The target is the cyanophage baseplate Pam3 plug gp18 domain-containing protein from Alphaproteobacteria.

Target sequence: MATIIPFNQSPTANFQFEATFDGKSYIVIVTWNLFGQRFYVNIYDTTGVLILSMPMIGSPDTKDISLTAGYFTTKLVYRVKSNNFEVI

Starting minibinder sequence: SNNYPFFVPREHMIEIVDYLIDLIEESEPGEKEEVMRDIYEHYILIEAYSENHDDKKYKELADEFKIAVGKEDLKKMRSILKKMLVELKNQ

Computed backbone of the complex, before any changes:
Amino acid sequence: MATIIPFNQSPTANFQFEATFDGKSYIVIVTWNLFGQRFYVNIYDTTGVLILSMPMIGSPDTKDISLTAGYFTTKLVYRVKSNNFEVI
Amino acid sequence: SNNYPFFVPREHMIEIVDYLIDLIEESEPGEKEEVMRDIYEHYILIEAYSENHDDKKYKELADEFKIAVGKEDLKKMRSILKKMLVELKNQ
Repeated sequence: MATIIPFNQSPTANFQFEATFDGKSYIVIVTWNLFGQRFYVNIYDTTGVLILSMPMIGSPDTKDISLTAGYFTTKLVYRVKSNNFEVI
Repeated sequence: SNNYPFFVPREHMIEIVDYLIDLIEESEPGEKEEVMRDIYEHYILIEAYSENHDDKKYKELADEFKIAVGKEDLKKMRSILKKMLVELKNQ
């Protein structure tokens, strides 16, 4: 079962959500990088330590390209068509 | 000399390369512009990986890939991506 988090852009704050990766809680913050003109996904532990940062490269509905691949076995996927994150 | 503010793990790069192969193989002739746009979107990861890692064989393939992208040669891109996938999986 995937946890689905709809992505919402706000003019006043970065989009963020709490998620569980490999049995521990983390904070995901989506930021806009002006120079690259793209979103980045940033994952922090609960003490505020940055674990990883990655361009928000999306996945089609039919394939998982996990933004957390190589860091966690739990997947974080951004679905371009639905504009949702999925935690799998 | 790594000029990227992020690190692409080998496992992540495998997923990207595998996706791009499928994208090209599943495309119809009239979809070239859409396919190329998606390839351009993912290209930053291909380049970053070659800067993040000390893998000469991957670097040579990434340099060849860059040329094929510039020519929009989908057949050549697919061939190079398949070689990249083999190299990444043999680590």

All structures described here, and all gains, losses and neutral effects, are computed rather than measured.

## Variant 1: E15W and D22K

On the binder's first helix, Glu15 hydrogen-bonds to the backbone of target Ser66, and Asp22 forms a salt bridge with target Lys63. With both replaced, computed binding goes down sharply. The variant cannot be placed reliably, so its contacts are unknown. A lost hydrogen bond and repulsion between lysines are both plausible causes.

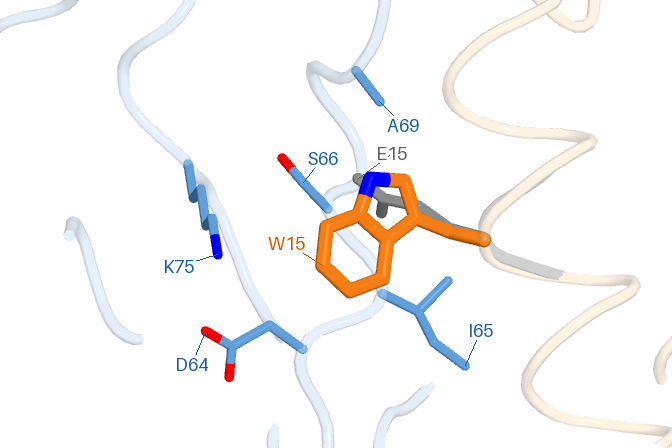
E15W overlaid on the earlier pose, with the old side chain gray, the new one orange, and target residues including Ser66 and Ala69 blue. Throughout, dashed lines are the polar contacts of just the one model drawn; the description keeps to bonds found in a majority of the models.

## Variant 2: F6I

Phe6, in the binder's N-terminal loop, lies against target Tyr40, Met54 and Pro55. Isoleucine here is predicted to be strongly deleterious. It reaches only Pro55, and binder Glu11 loses target Gly70. A broad aromatic ring probably spans this patch better than a short, branched chain.

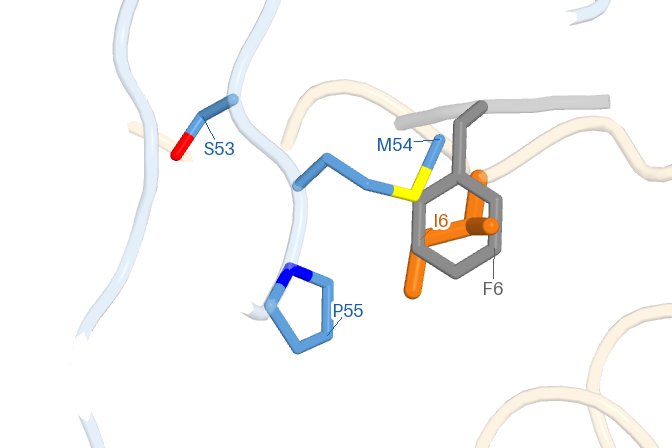
F6I near target Ser53, Met54 and Pro55, with the old binder overlaid on the new pose.

## Variant 3: E41D

Glu41, on the binder's second helix, only grazes target Arg38 and Ile57. Shortening it is predicted to be neutral. Asp41 hydrogen-bonds to Arg38 through its own backbone, an interaction that may depend little on side-chain length.

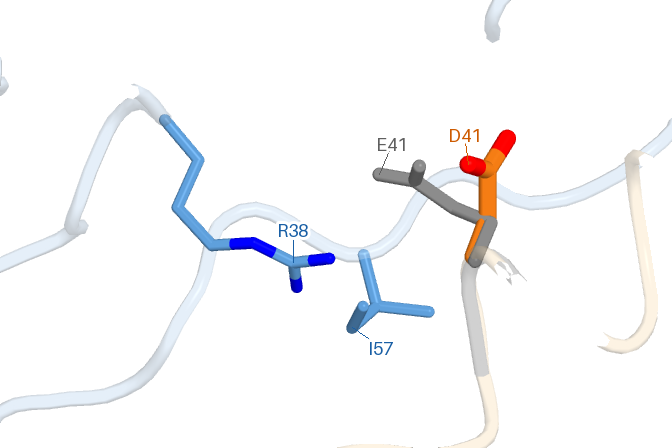
E41D beside target Arg38 and Ile57.

## Variant 4: D22L and I44L

Binder Asp22 pairs with target Lys63, while binder Ile44 rests against target Arg38. When both become leucine, computed binding goes down steeply. Leu22 has no lasting contact, Leu44 merely brushes target Arg38 and Pro55, and binder His12 loses target Leu67. Either replacement could be responsible.

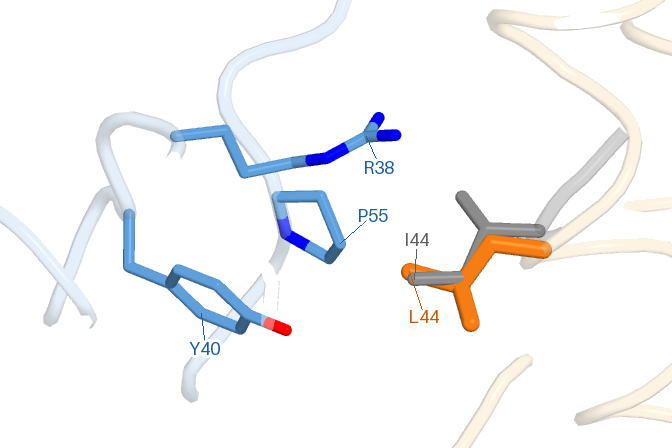
I44L among target Arg38, Tyr40 and Pro55.

## Variant 5: D22N

This replacement removes the charge that binder Asp22 offers target Lys63 while preserving its shape. Computed binding stays about level. Asn22 makes only marginal contact with the lysine, and binder Glu15 loses its bond to target Ser66, so neither interaction seems indispensable here.

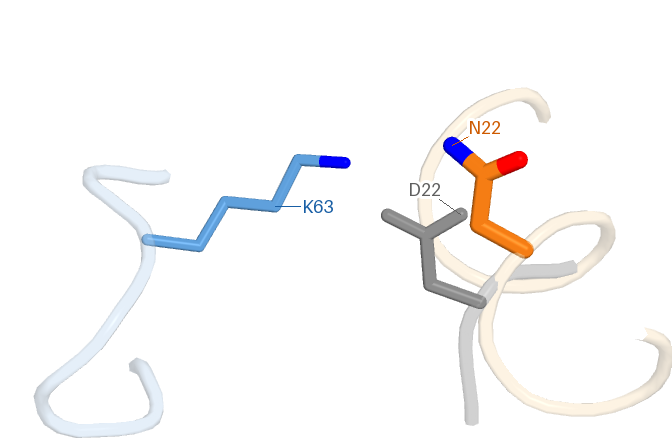
D22N next to target Lys63.

## Variant 6: F7I

Binder Phe7 hydrogen-bonds through its backbone to target Tyr71. The replacement is predicted to be neutral, and the starting sequence remains the working design. Ile7 keeps the bond, and binder Ile44 gains target Pro55. This position apparently contributes mainly through its backbone.

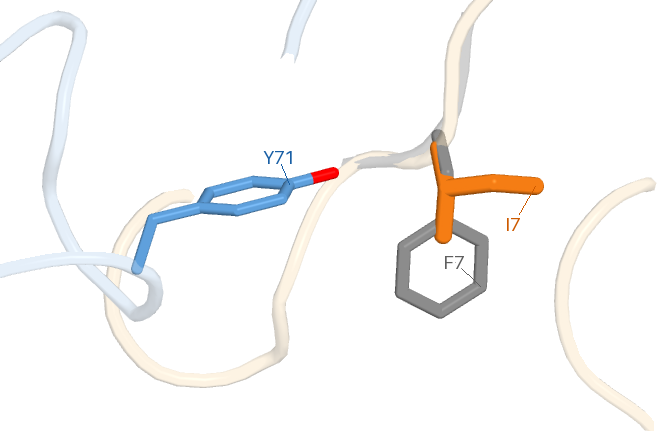
F7I beside target Tyr71.

## Variant 7: H42K

His42, on the binder's second helix, sits against target Ile57. With lysine, computed binding goes up substantially, and this becomes the working design.

Lys42 retains Ile57 and adds a hydrogen bond to the backbone of target Gly58. Binder Glu41 now bonds to that backbone too, while binder His12 trades its contact with target Leu67 for a bond to the backbone of target Ser66. Lysine probably suits this loop because its methylenes can cover the isoleucine while its amine reaches an exposed carbonyl.

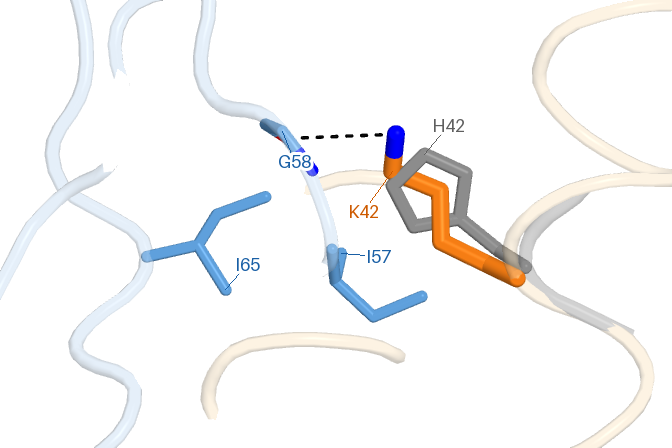
H42K with target Ile57, Gly58 and Ile65.

## Variant 8: H12A and L45M

Binder His12 touches target Met54 and Ala69 and bonds to the Ser66 backbone, while binder Leu45 covers target Pro55 and Ile57. Together, the replacements are predicted to be beneficial, and both join the working design.

Ala12 keeps only Ala69, while Met45 adds Met54 to the leucine's contacts. Binder Phe6 gains target Ser53 but loses target Phe35, and binder Ile44 gains Pro55. Flexible methionine may fill space vacated by histidine, though neither replacement can be credited separately.

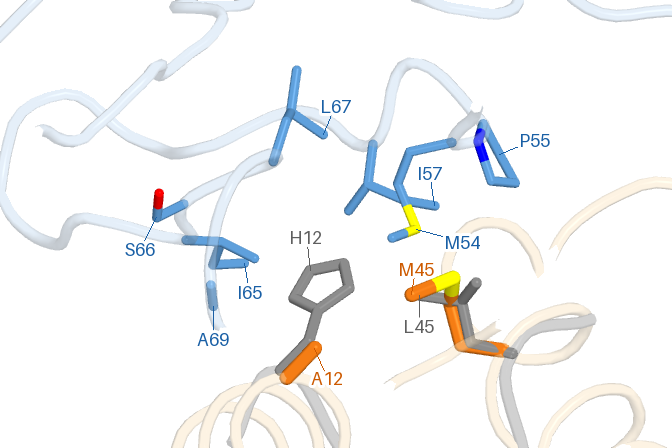
L45M and H12A with target residues including Met54, Pro55, Ile57 and Ala69.

## Variant 9: E15F

Binder Glu15 still hydrogen-bonds to the backbone of target Ser66. Phenylalanine is predicted to be highly deleterious. The ring leans on target Ala69 instead, and binder Ile44 loses target Pro55. Since D22N lost the same hydrogen bond without penalty, aromatic bulk may be the greater problem, which also fits the variant containing E15W.

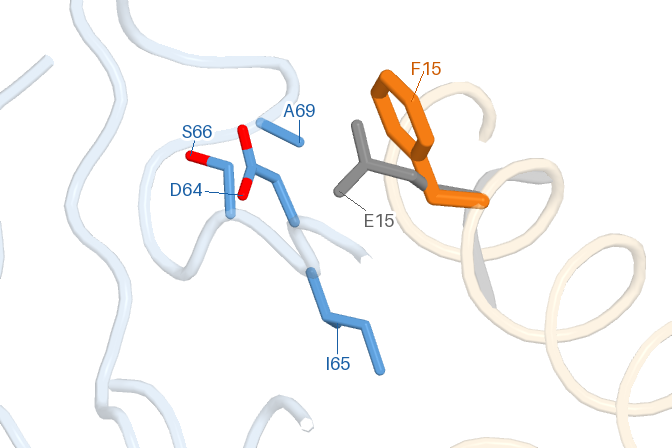
E15F near target Asp64, Ile65, Ser66 and Ala69.

## Variant 10: P5S and M45L

Binder Pro5 contacts target Phe35, and binder Met45 spans target Met54, Pro55 and Ile57. Computed binding goes down with this pair. Ser5 only skims target Tyr40 and Ser53, and Leu45 gives up Met54. Binder Tyr4 and Ile44 both lose Phe35, and Ile44 also loses Pro55. A looser loop and reduced hydrophobic coverage could each contribute.

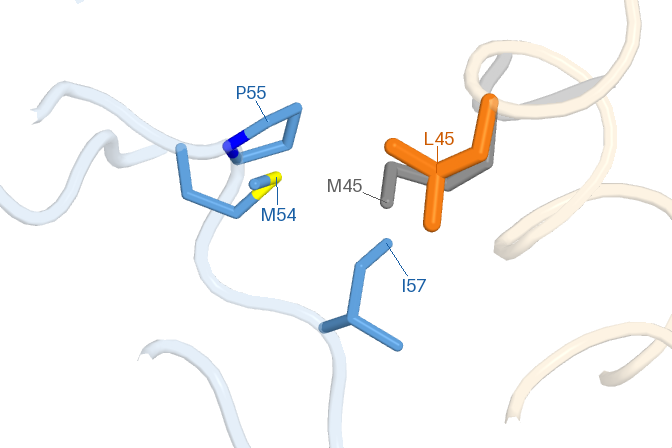
M45L against target Met54, Pro55 and Ile57.

## Variant 11: I44L

In the working design, Ile44 nestles among target Phe35, Arg38 and Pro55. Its isomer leucine is predicted to be deleterious. Leu44 keeps Arg38 and Pro55 but loses Phe35, as do binder Tyr4 and Pro5, and binder Phe6 leaves target Ser53. Isoleucine's branching may help hold Phe35 where the binder's loop can meet it.

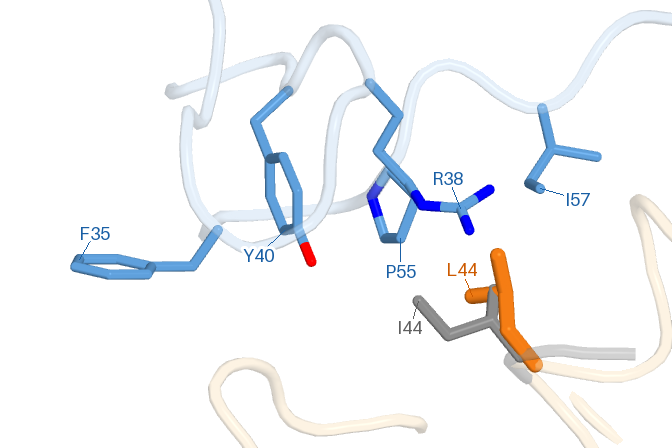
I44L with target Phe35, Arg38, Pro55 and their neighbors.

## Variant 12: E26L and I44V

Binder Glu26 forms a salt bridge with target Lys63, and binder Ile44 touches target Phe35, Arg38 and Pro55. On replacing both, computed binding goes down. Leu26 finds no stable partner, Val44 retains only Arg38, and binder Phe6 loses target Ser53. Valine may be too short, although the missing salt bridge could also matter.

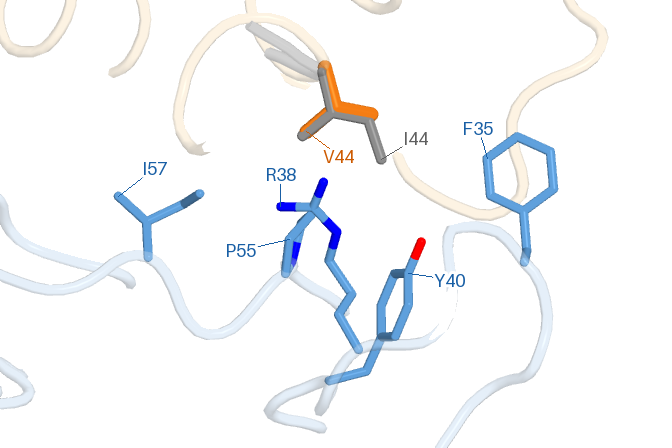
I44V near target Phe35, Arg38 and Pro55.

## Variant 13: I44D

Here an acid takes the place of binder Ile44 against target Phe35, Arg38 and Pro55. The effect is predicted to be strongly deleterious. Asp44 forms a salt bridge with Arg38, and binder Ile16 gains target Ile57, but position 44 loses its nonpolar contacts and the binder's loop parts from target Phe35 and Ser53. An ion pair apparently cannot make up for that packing.

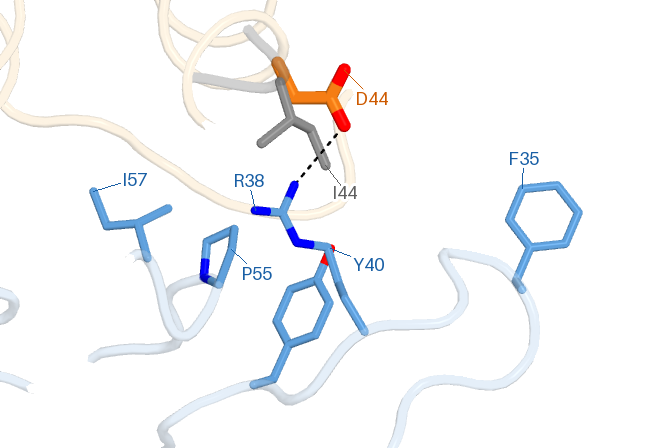
I44D among target Phe35, Arg38 and Pro55.

## Variant 14: I39V and E41D

Binder Ile39 has no persistent target contact, while binder Glu41 makes backbone-mediated hydrogen bonds with target Arg38 and Gly58. Computed binding is essentially unchanged, and neither replacement is kept. Val39 stays out of the interface. Asp41 preserves both bonds, adds a salt bridge to Arg38 and touches target Ile57, as binder Ile16 now does. The contacts do not explain why these additions bring no gain.

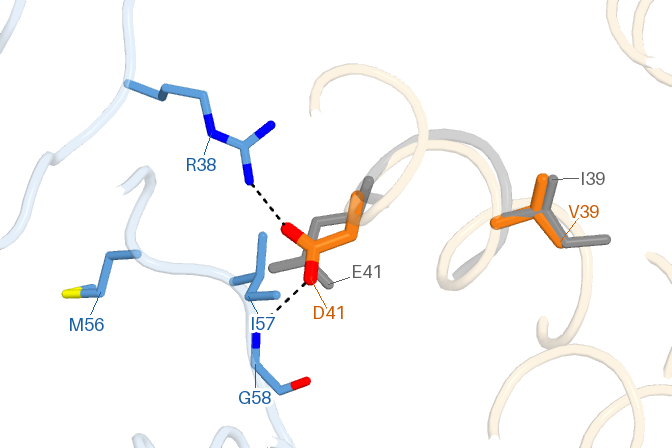
E41D and I39V with target Arg38, Met56, Ile57 and Gly58.

## Variant 15: P9V

Pro9, just ahead of the binder's first helix, lies against target Gly70 and Tyr71. Computed binding goes down markedly with valine. Val9 touches the same residues, and although binder Ile44 loses target Phe35, contacts explain little of so large a drop. Proline's ring may be needed to restrain the loop.

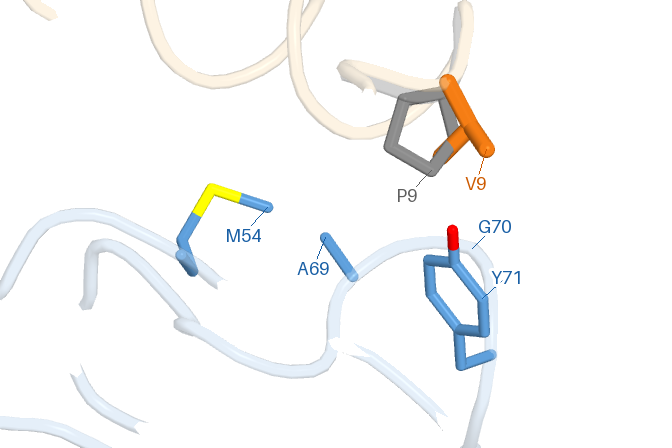
P9V beside target Met54, Ala69, Gly70 and Tyr71.

## Variant 16: F6R

Binder Phe6 now covers target Tyr40, Ser53 and Pro55. Arginine is predicted to be severely deleterious. It leaves that patch and only grazes target Leu50, while binder Tyr4, Pro5 and Ile44 all lose target Phe35. Taken with F6I, this suggests that the phenyl ring anchors the loop on the target's strands.

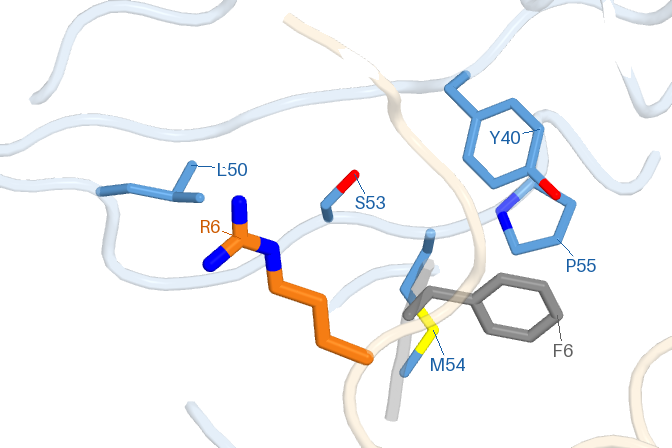
F6R with target residues including Tyr40, Leu50, Ser53 and Pro55.

## Variant 17: Y19L

Tyr19, on the binder's first helix, lies across target Pro60, Lys63 and Ile65. With leucine, computed binding goes down a long way. Leu19 keeps these partners and binder Asp18 gains a salt bridge to Lys63, but the binder's loop loses target Phe35 and Ser53. Leucine probably buries less of this surface than the flat ring does.

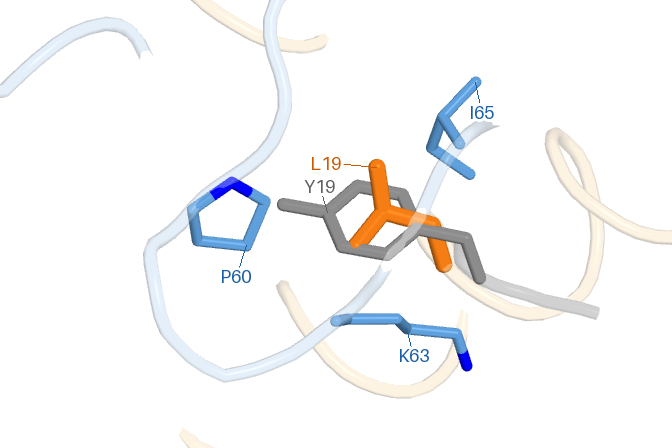
Y19L against target Pro60, Lys63 and Ile65.

## Variant 18: P5Q and K42Y

Binder Pro5 rests on target Phe35, and binder Lys42 engages target Ile57 and the Gly58 backbone. The combination is predicted to be strongly deleterious. Tyr42 keeps both interactions and adds target Ile65, Gln5 hydrogen-bonds to target Asn33, and binder Asp18 pairs with target Lys63. However, the binder's loop loses target Phe35 and Ser53, and binder Ala12 loses target Ala69. Disturbed loop packing may outweigh the gains, though the tyrosine could also be costly.

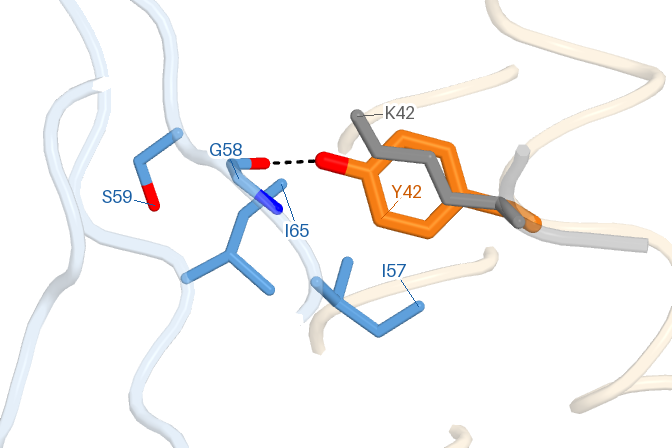
K42Y near target Ile57, Gly58, Ser59 and Ile65.

## Variant 19: I44R

Arginine replaces binder Ile44, which contacts target Phe35, Arg38 and Pro55. Computed binding goes down sharply. Arg44 puts its positive charge close to Arg38, and repulsion probably shifts the interface. Binder Glu41 settles against Arg38 and loses its bond to target Gly58, target Lys63 swaps binder Glu26 for Asp18, and binder Phe6 loses target Ser53.

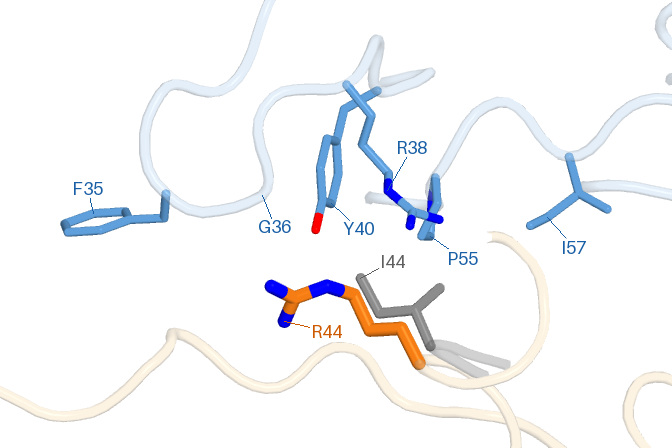
I44R with target residues including Phe35, Arg38 and Pro55.

## The final design

The best design is variant 8, carrying H12A, H42K and L45M, with computed binding far above that of the start.

Final sequence: SNNYPFFVPREAMIEIVDYLIDLIEESEPGEKEEVMRDIYEKYIMIEAYSENHDDKKYKELADEFKIAVGKEDLKKMRSILKKMLVELKNQ

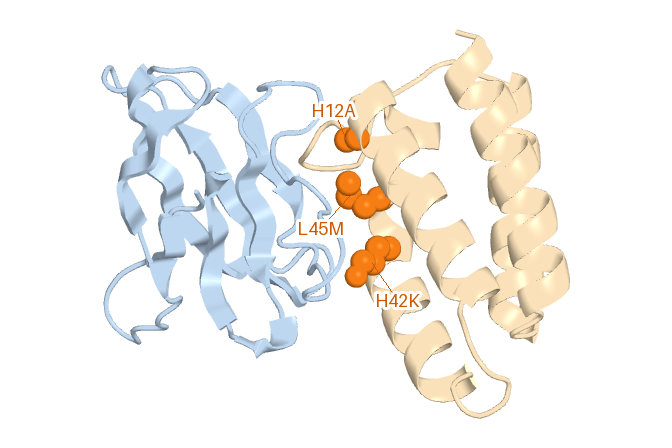
The final complex, with the target pale blue, the binder pale orange, and the side chains introduced by H12A, H42K and L45M as orange spheres.

## What this target wants

The predictions favor closely fitted hydrophobic coverage of target Phe35, Tyr40, Met54, Pro55 and Ile57. The binder supplies it with an aromatic ring at 6, isoleucine at 44 and methionine at 45, the last introduced alongside alanine at 12. Its loop sets Tyr4 and Pro5 against target Phe35, and Pro9 against target Gly70 and Tyr71.

Along the target loop from Ile57 to Ser66, the favored binder residues are lysine at 42 and glutamate at 15, both bonding to backbone, and a broad tyrosine at 19. Binder positions 7, 22, 39 and 41 tolerate modest changes.

The predictions argue against charge or altered branching at binder position 44, aromatic bulk at 15, and loss of the rings at 6, 9 or 19. In these models, added salt bridges do not compensate for lost hydrophobic fit.